Side-chain substitutions in an antibody Fv designed against a bacterial SCP-2 sterol transfer family protein

Target sequence: MSLQSFTEQVAKIASTATGLKGSVKFSFNEGVVFIDPTQQPYAVSNDNKDADCTISLSLDDAMKLLSGELNPVTAFMFGKLKVSGDTGIAMKIAQIIGK

Starting heavy and light variable domains: VH: EVQLQQSGAELVRPGASVKLSCTASGFRILLHIIHWVKQRPEQGLEWIGRISALVDITRYAPKFQDKATITADTSSNTAYLQLSSLTSEDTAVYYCTRIDPFGLISFQYWGQGTTLTVSS VL: DIQMTQTTSSLSASLGDRVTISCRASQDIYNSLNWYQQKPDGTVKLLIYYTSFLLSGVPSRFSGSGSGTDYSLTISNLEQEDIATYFCQQDFSALSTFGGGTKVEIK

Co-folded model of the target and the binder:
């Protein structure tokens, strides 16, 4: 699982997403995926900018979340996923995917 | 509104194959994980497996690994469950259900179920 | 595989009764436990997720509790519409499993 592959999947989600109230950064050892909601469709890049919400996890665990292999609550409880900044934005990501 | 519309009842003979469908409205199946669940008459629910069309990954419960094939067609917004080498043990109602990759809520949305009868 | 056990397969209760349905996991599932209602017509609905969180629109007479391996669903004031079969389900594991179900009837 590569950063490029994950970036491509995030871009698919972002292409139809609305309602995100601030920027989100997925942070991995390999780099970042940054989502800027001030544009339509949302801009997705690998630029390491400051974000309103940072979600830190491994790329392997990110793929497991996207495939349904890993429960996001379980990931948070066991420290596989960490959220910093505005945690309300992290909750909104799930709502955005619902449409 | 979110809906999962399943195909109609099927009556098939042993040894045949069948392909059941689950068409989504109100959301795109590309962005959600679709699960399939089996319920034999007067029995409980069994998880068959799931598909993430987003990452093109399927997973099956061990019992169904050689019985079931789950696919998705994002252009028609439809998921499929194919069952092979049918026997009387496959007589059941089959449900599709939805969860999203980052969602905090489990199987909130269920299809109406498809009744499969395998009879000689 | 994580086995989910509902030892009571059916129960009868009167309208207005407090009903408790038990569910036990074969290992700790860290509160990753959901409850579903299946009406006689086959309709399945999620009631409670993550042990105790009530889905929006579910009547407040439903509640969930538990931890570790032992979990329960409680109906505080049984109504006619609560005639159904109730299933627990764990989603801690990548291989989700359901309990065998508990059928609730009005006597």
């Amino acid at each position: 699982m590569s950063l490029q592959s994950f970036t491509e999947q995030v871009a698919k989600i972002a292409s139809t997403a609305t309602g995100l109230k601030g920027s989100v950064k997925f942070s991995f050892n390999e780099g970042v995926v940054f989502i800027d909601p001030t544009q339509q469709p949302y801009a997705v890049s690998n630029d390491n900018k400051d974000a309103d919400c940072t979600i830190s996890l491994s790329l392997d665990d990110a793929m497991k979340l996207l495939s349904g292999e890993l429960n996001p609550v379980t990931a948070f409880m066991f420290g596989k996923l960490k959220v910093s900044g505005d945690t309300g934005i992290a909750m909104k990501i799930a709502q955005i995917i619902g449409k | 509104e979110v809906q999962l519309q399943q195909s109609g009842a099927e009556l098939v003979r042993p040894g045949a194959s069948v392909k059941l469908s689950c068409t989504a409205s109100g959301f795109r199946i590309l962005l959600h994980i679709i699960h399939w669940v089996k319920q034999r008459p007067e029995q409980g629910l069994e998880w068959i497996g799931r598909i993430s069309a987003l990452v093109d990954i399927t997973r099956y419960a061990p019992k169904f690994q050689d019985k079931a094939t789950i696919t998705a067609d994002t252009s028609s917004n439809t998921a499929y469950l194919q069952l092979s080498s049918l026997t009387s043990e496959d007589t059941a109602v089959y449900y599709c259900t939805r969860i999203d990759p980052f969602g905090l809520i489990s199987f909130q949305y269920w299809g109406q179920g498809t009744t499969l009868t395998v009879s000689s | 595989d994580i086995q989910m056990t509902q030892t009571t397969s059916s129960l009868s209760a009167s309208l207005g009764d407090r009903v408790t349905i038990s569910c036990r996991a074969s290992q700790d599932i860290y509160n990753s436990l959901n409850w579903y209602q299946q009406k006689p017509d086959g309709t399945v609905k999620l009631l409670i997720y993550y042990t105790s969180f009530l889905l929006s629109g579910v009547p407040s007479r439903f509640s969930g509790s538990g931890s570790g391996t032992d979990y329960s669903l409680t109906i505080s004031n049984l109504e006619q519409e609560d005639i159904a079969t109730y299933f627990c389900q764990q989603d801690f594991s990548a291989l989700s499993t359901f309990g065998g179900g508990t059928k609730v009837e009005i006597k």

The site is largely helical. Target Gln9, Lys12, Ile13, Met63 and Leu66 face the heavy chain, while target Val73, Thr74, Met77 and Phe78 face the light chain. Between these patches runs a polar stretch from Ser67 through a loop containing Gly68, Glu69 and Asn71. Residues are numbered sequentially along each chain, without an antibody numbering scheme.

All structures and effects on binding described here come from computation, not experiment. Each round is compared with the baseline, the best design so far.

The first round, light A94S, scores level with the baseline. Light Ala94, in CDR-L3, rests against target Glu69, and serine keeps that contact while adding a hydrogen bond. The new bond may only repay the cost of taking both polar groups out of water. Alanine stays.

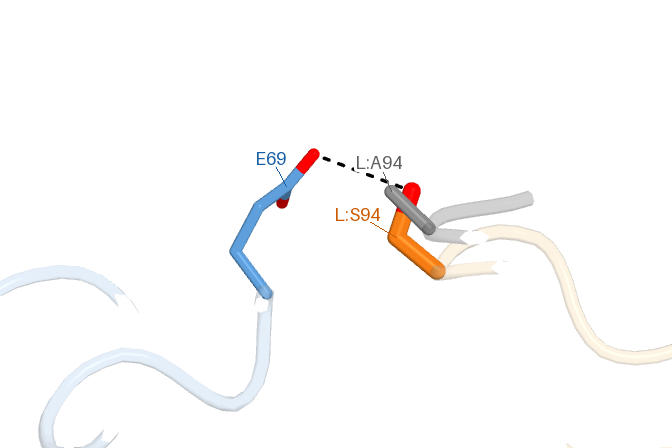
Light A94S beside target Glu69, with the old side chain in gray, the new one in orange and the target in blue. Dashes in these pictures mark polar contacts in a single prediction; the text follows the consensus of the predictions, so the two can differ.

Heavy I33N, in the second round, scores far below the baseline and is discarded. Heavy Ile33 of CDR-H1 lies against target Ser67, but with asparagine the complex cannot be modelled reliably. A polar amide may be a poor replacement for a branched hydrocarbon in a sheltered position, though there is no dependable structure to confirm this.

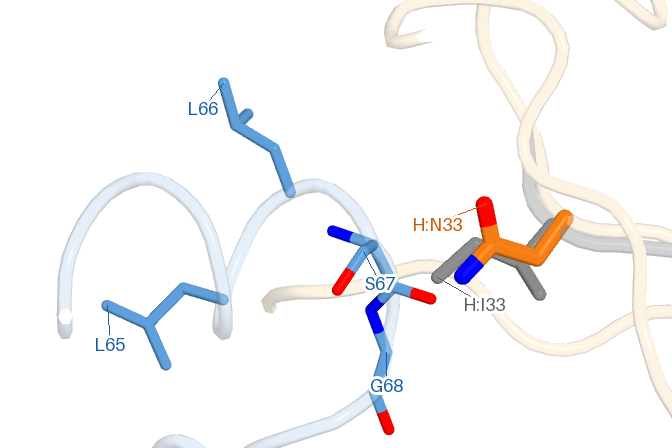
Heavy I33N with target Leu65, Leu66, Ser67 and Gly68.

The third round makes light D91Y, which scores below the baseline. Light Asp91 of CDR-L3 hydrogen-bonds to target Asn71, partly through backbone. The tyrosine variant has no trustworthy placement on the target, possibly because the ring is too large for so close an approach. Aspartate is retained.

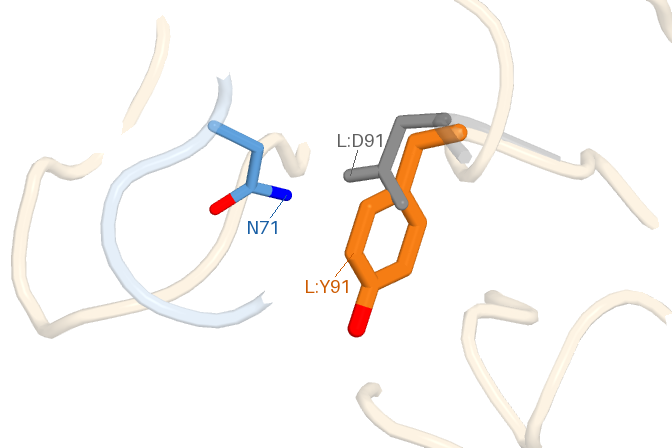
Light D91Y next to target Asn71.

With heavy P101V in round four, the design scores about even with the baseline. Proline at this CDR-H3 position touches target Leu66, and valine reaches Ile97 as well. Elsewhere, light Ser32 gains a hydrogen bond to target Thr74 while heavy Phe102 loses target Ala94. The gains and loss may offset each other, and the baseline is unchanged.

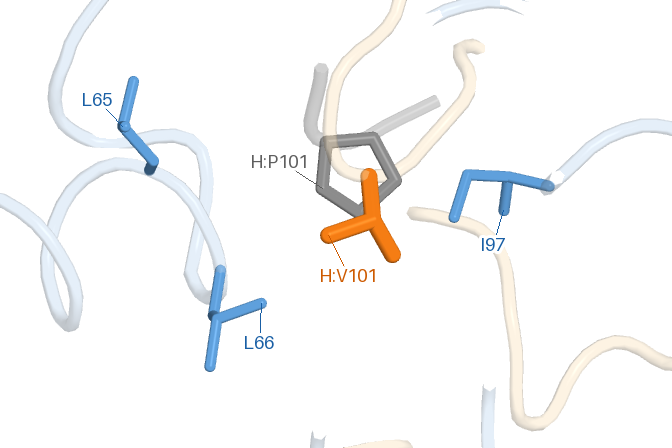
Heavy P101V among target Leu65, Leu66 and Ile97.

Round five introduces light S32M and scores above the baseline. The short serine in CDR-L1 only grazes target Asn71 and Thr74, whereas methionine settles against both and against Val73. Its long, flexible, nonpolar side chain probably fills space that serine left open. This design becomes the baseline.

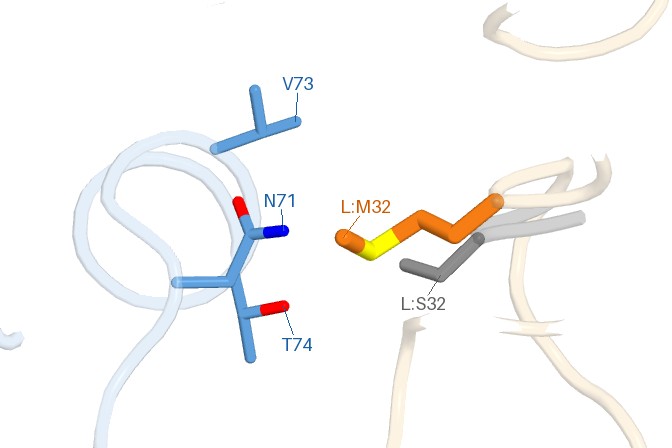
Light S32M with target Asn71, Val73 and Thr74.

In round six, heavy L54T and heavy L104M together score below the baseline. Heavy Leu54 of CDR-H2 spans target Gln9, Lys12, Ile13 and Leu66, of which the shorter, more polar threonine retains only Gln9. In CDR-H3, methionine at 104 trades leucine's contact with target Met91 for one with Val73. Lost hydrophobic coverage at 54 is a plausible cause, but the two effects cannot be separated. Neither substitution is kept.

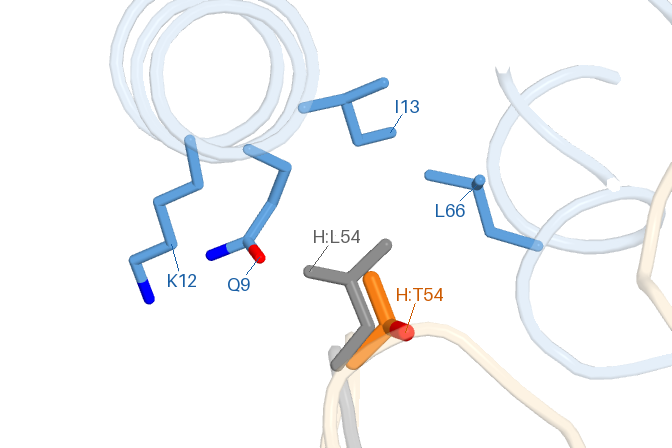
Heavy L54T with target Gln9, Lys12, Ile13 and Leu66.

Round seven combines heavy R50Y, I57L, R59H and G103W, and the result falls far below the baseline. In CDR-H2, Arg50 and Arg59 form salt bridges with target Glu69, Arg50 also bonds to the backbone of target Ser67, and Ile57 lies against target Met63 and Ser67. Gly103 of CDR-H3 just brushes target Pro72. The variant yields no reliable model of the complex. Removing the positive charges around Glu69 or forcing tryptophan into a glycine's space could each contribute, and the whole set is dropped.

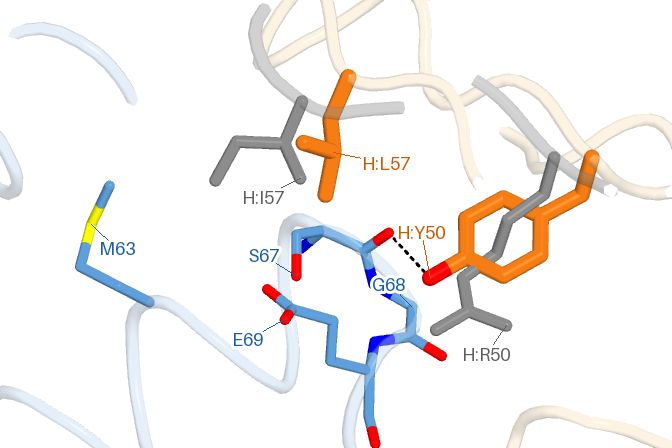
Heavy R50Y and I57L with target Met63, Ser67, Gly68 and Glu69.

Heavy V55A paired with light Y50F scores below the baseline in round eight. Heavy Val55 of CDR-H2 touches target Gln9, Met63, Leu66 and Ser67, and alanine no longer reaches Gln9 or Met63. Light position 50, in CDR-L2, meets target Val73 with or without its hydroxyl. The visible loss is on the heavy side, although that does not clear the phenylalanine. Both are set aside.

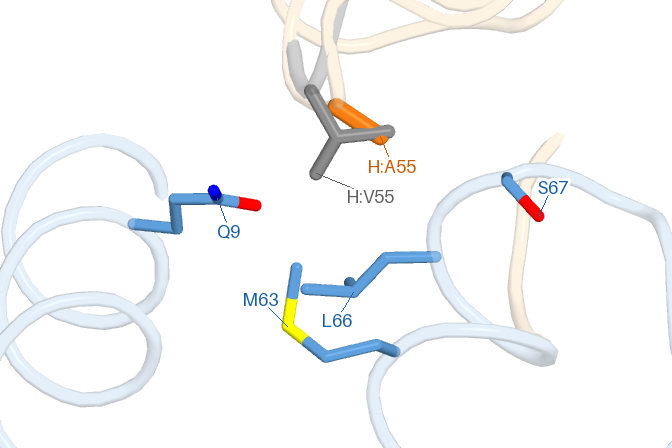
Heavy V55A with target Gln9, Met63, Leu66 and Ser67.

The ninth round pairs heavy D100R with light D91S and scores above the baseline. Heavy Asp100 in CDR-H3 lies against target Gly98, whereas arginine, long and rich in hydrogen-bond donors, bonds to the backbone of Gln95. Light Asp91 has by now only a faint contact with target Asn71, and serine restores a backbone hydrogen bond there, which fits the idea that this position has little room.

Heavy Arg28 also gains a hydrogen bond to target Ser15, while contacts lapse between heavy Val55 and target Gln9, heavy Phe102 and target Ile97, and light Met32 and target Asn71. Neither substitution can be credited alone, and both enter the baseline.

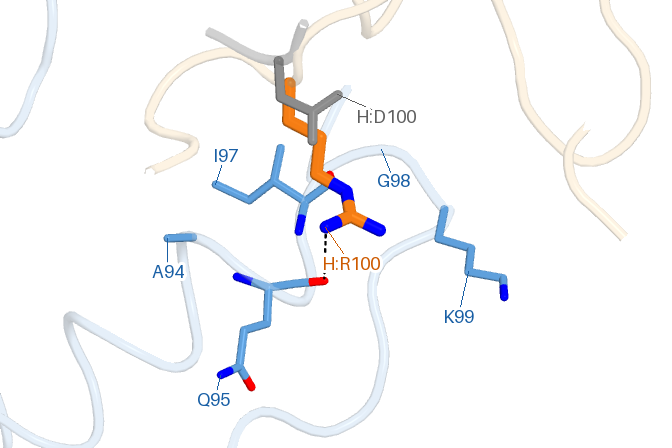
Heavy D100R with target Ala94, Gln95, Ile97, Gly98 and Lys99.

Light Y50L, in round ten, also comes out above the baseline. Tyrosine sits against target Val73, while leucine only skims Val73 and Ile96. Heavy Leu54 loses target Leu66, and heavy Arg100 loses its bond to target Gln95. These thinner contacts do not explain the improvement, though a smaller, nonaromatic side chain might let the neighboring loops settle more easily. Leucine is carried forward.

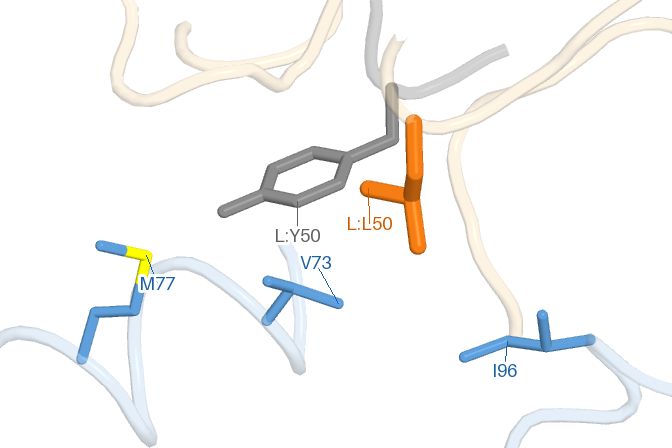
Light Y50L near target Val73, Met77 and Ile96.

Round eleven tries heavy L31F, which scores below the baseline. Both side chains at this CDR-H1 position lean on target Lys12, and in the variant heavy His32 gains a hydrogen bond to the backbone of target Lys99. The contacts offer no clear reason for the decline, beyond the ring finding no additional partner for its bulk. Leucine remains.

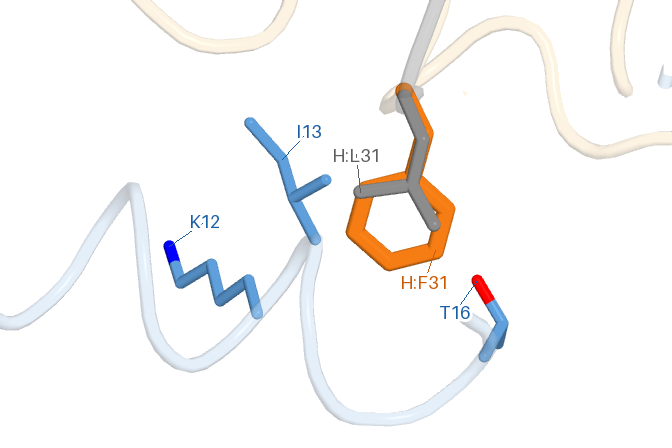
Heavy L31F alongside target Lys12, Ile13 and Thr16.

Light A94G leaves the design below the baseline in round twelve. Without the methyl group, the contact with target Glu69 nearly disappears. Heavy His32 gains contact and a backbone hydrogen bond with target Gly98, and heavy Leu104 reaches target Met91, but heavy Pro101 and Phe102 lose target Ile13 and Phe26, respectively. Since serine was tolerated, the position seems to need at least a small side chain, perhaps to steady the loop. Glycine is rejected.

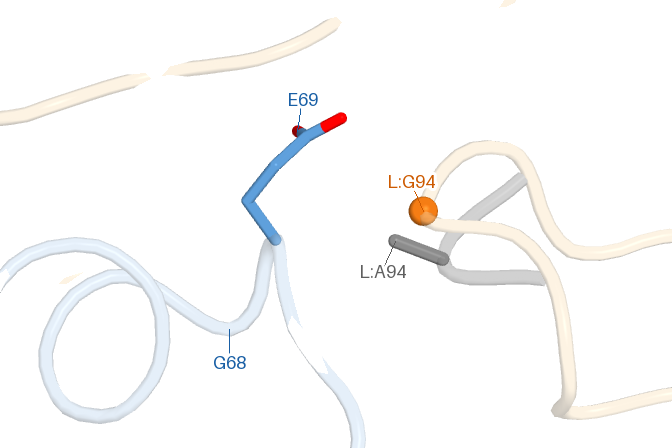
Light A94G with target Gly68 and Glu69.

Round thirteen makes heavy R50Y by itself, and it scores below the baseline. Arginine here bonds to the backbone of target Ser67 and lies along Gly68 and Glu69. Tyrosine replaces all this with a hydrogen bond to the backbone of Glu69. A rigid, neutral ring apparently suits this acidic loop less well than a flexible cation, and arginine stays. The decline is milder than in round seven, suggesting that the other substitutions mattered there, although the baselines differ.

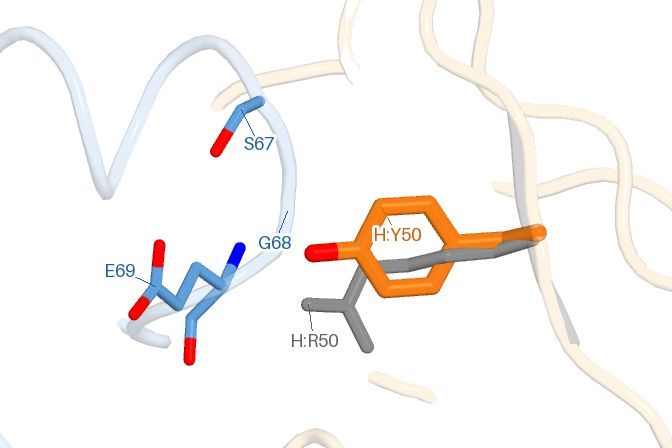
Heavy R50Y with target Ser67, Gly68 and Glu69.

Heavy R28F and heavy P101K, made together in round fourteen, score far below the baseline. Phenylalanine at 28 in CDR-H1 gives up arginine's hydrogen bond to target Ser15 and finds no stable partner. Lysine at 101 leaves proline's contact with target Ile13 and only grazes Gln95. The whole Fv shifts: heavy Phe102 exchanges target Phe6 and Phe26 for Gln95, heavy Ile33 loses target Ser67, and heavy Leu54 regains target Leu66. A charge on the hydrophobic surface at 101 could displace the loop, but the change at 28 may share responsibility. Neither is adopted.

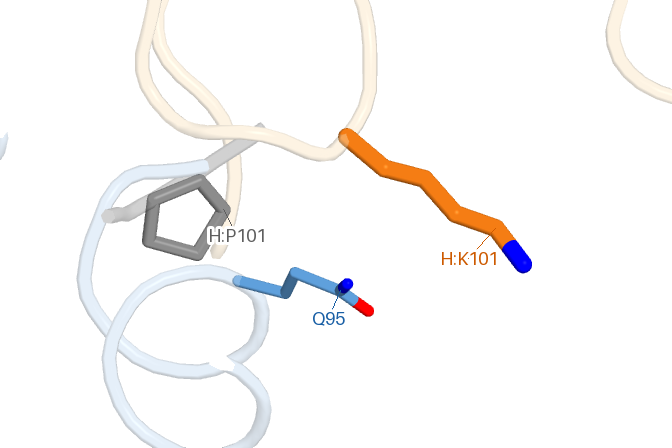
Heavy P101K near target Gln95, with the old binder laid onto the new pose.

Round fifteen brings together heavy I29V, heavy P101I, light L33V and light A94S, and scores above the baseline. Heavy 29 and light 33, each in its chain's first CDR, have no lasting target contact before or after, so any effect is presumably indirect. Heavy Ile101 keeps proline's contact with target Ile13 and adds Leu66. Light Ser94 stays against target Glu69 and hydrogen-bonds to both its side chain and backbone, while heavy Ile33 loses target Ser67.

Fuller hydrophobic contact and the added bonds are reasonable explanations. However, serine at light 94 and valine at heavy 101 each made no difference on the starting design, so no single substitution can claim the gain. All four are kept.

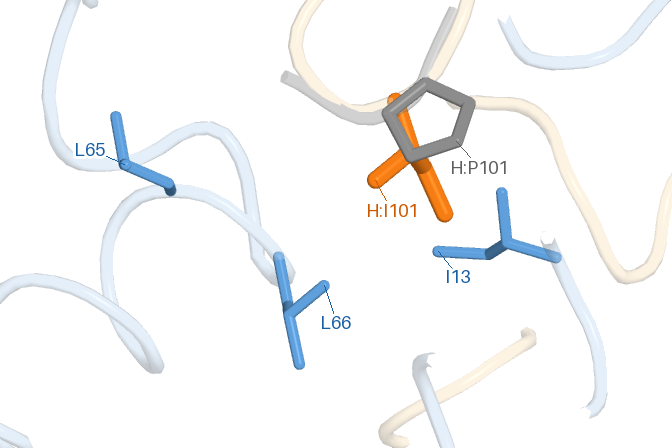
Heavy P101I with target Ile13, Leu65 and Leu66.

This last design is the best overall. It scores far above the start, and its interface is predicted with confidence. It carries heavy I29V, D100R and P101I, and light S32M, L33V, Y50L, D91S and A94S.

Final sequences: VH: EVQLQQSGAELVRPGASVKLSCTASGFRVLLHIIHWVKQRPEQGLEWIGRISALVDITRYAPKFQDKATITADTSSNTAYLQLSSLTSEDTAVYYCTRIRIFGLISFQYWGQGTTLTVSS VL: DIQMTQTTSSLSASLGDRVTISCRASQDIYNMVNWYQQKPDGTVKLLIYLTSFLLSGVPSRFSGSGSGTDYSLTISNLEQEDIATYFCQQSFSSLSTFGGGTKVEIK

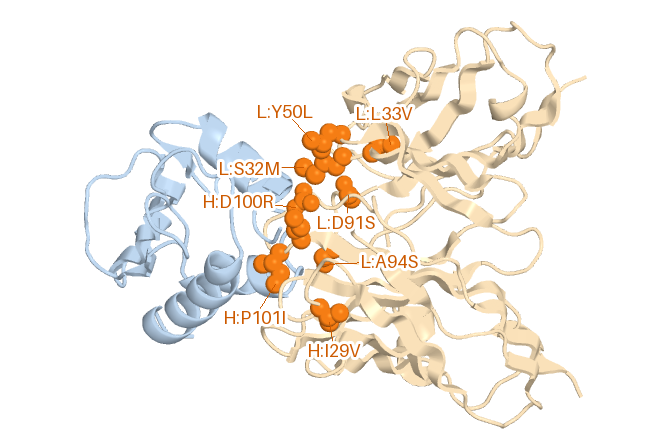
The final complex, with the target in pale blue, the binder in pale orange and side chains that differ from the start as orange spheres.

Against this target, the predictions favor nonpolar side chains on both sides of a polar center. Heavy Phe102, never itself substituted, nestles among target Phe6, Ile13, Phe26, Leu65, Leu66 and Ile93. Aliphatic residues at heavy 31, 54, 55 and 101 cover the adjoining helical surface, and heavy Leu104 forms a backbone hydrogen bond with target Ala94. Light Met32, Tyr30 and Phe92 cover target Val73, Thr74, Met77 and Phe78, with leucine preferred to tyrosine at light 50.

At the center, the modelled interface pairs heavy Arg50 and Arg59 with target Glu69, and places small residues at light 91 and 94 beside target Asn71 and Glu69. Heavy Arg100, introduced together with light Ser91, lies against target Gln95. The predictions disfavor asparagine at heavy 33, glycine at light 94, and aromatic replacements at heavy 31, heavy 50 and light 91. More tentatively, because they were tried only in combinations, they also argue against shortening heavy 54 or 55 and against placing a charge at heavy 101.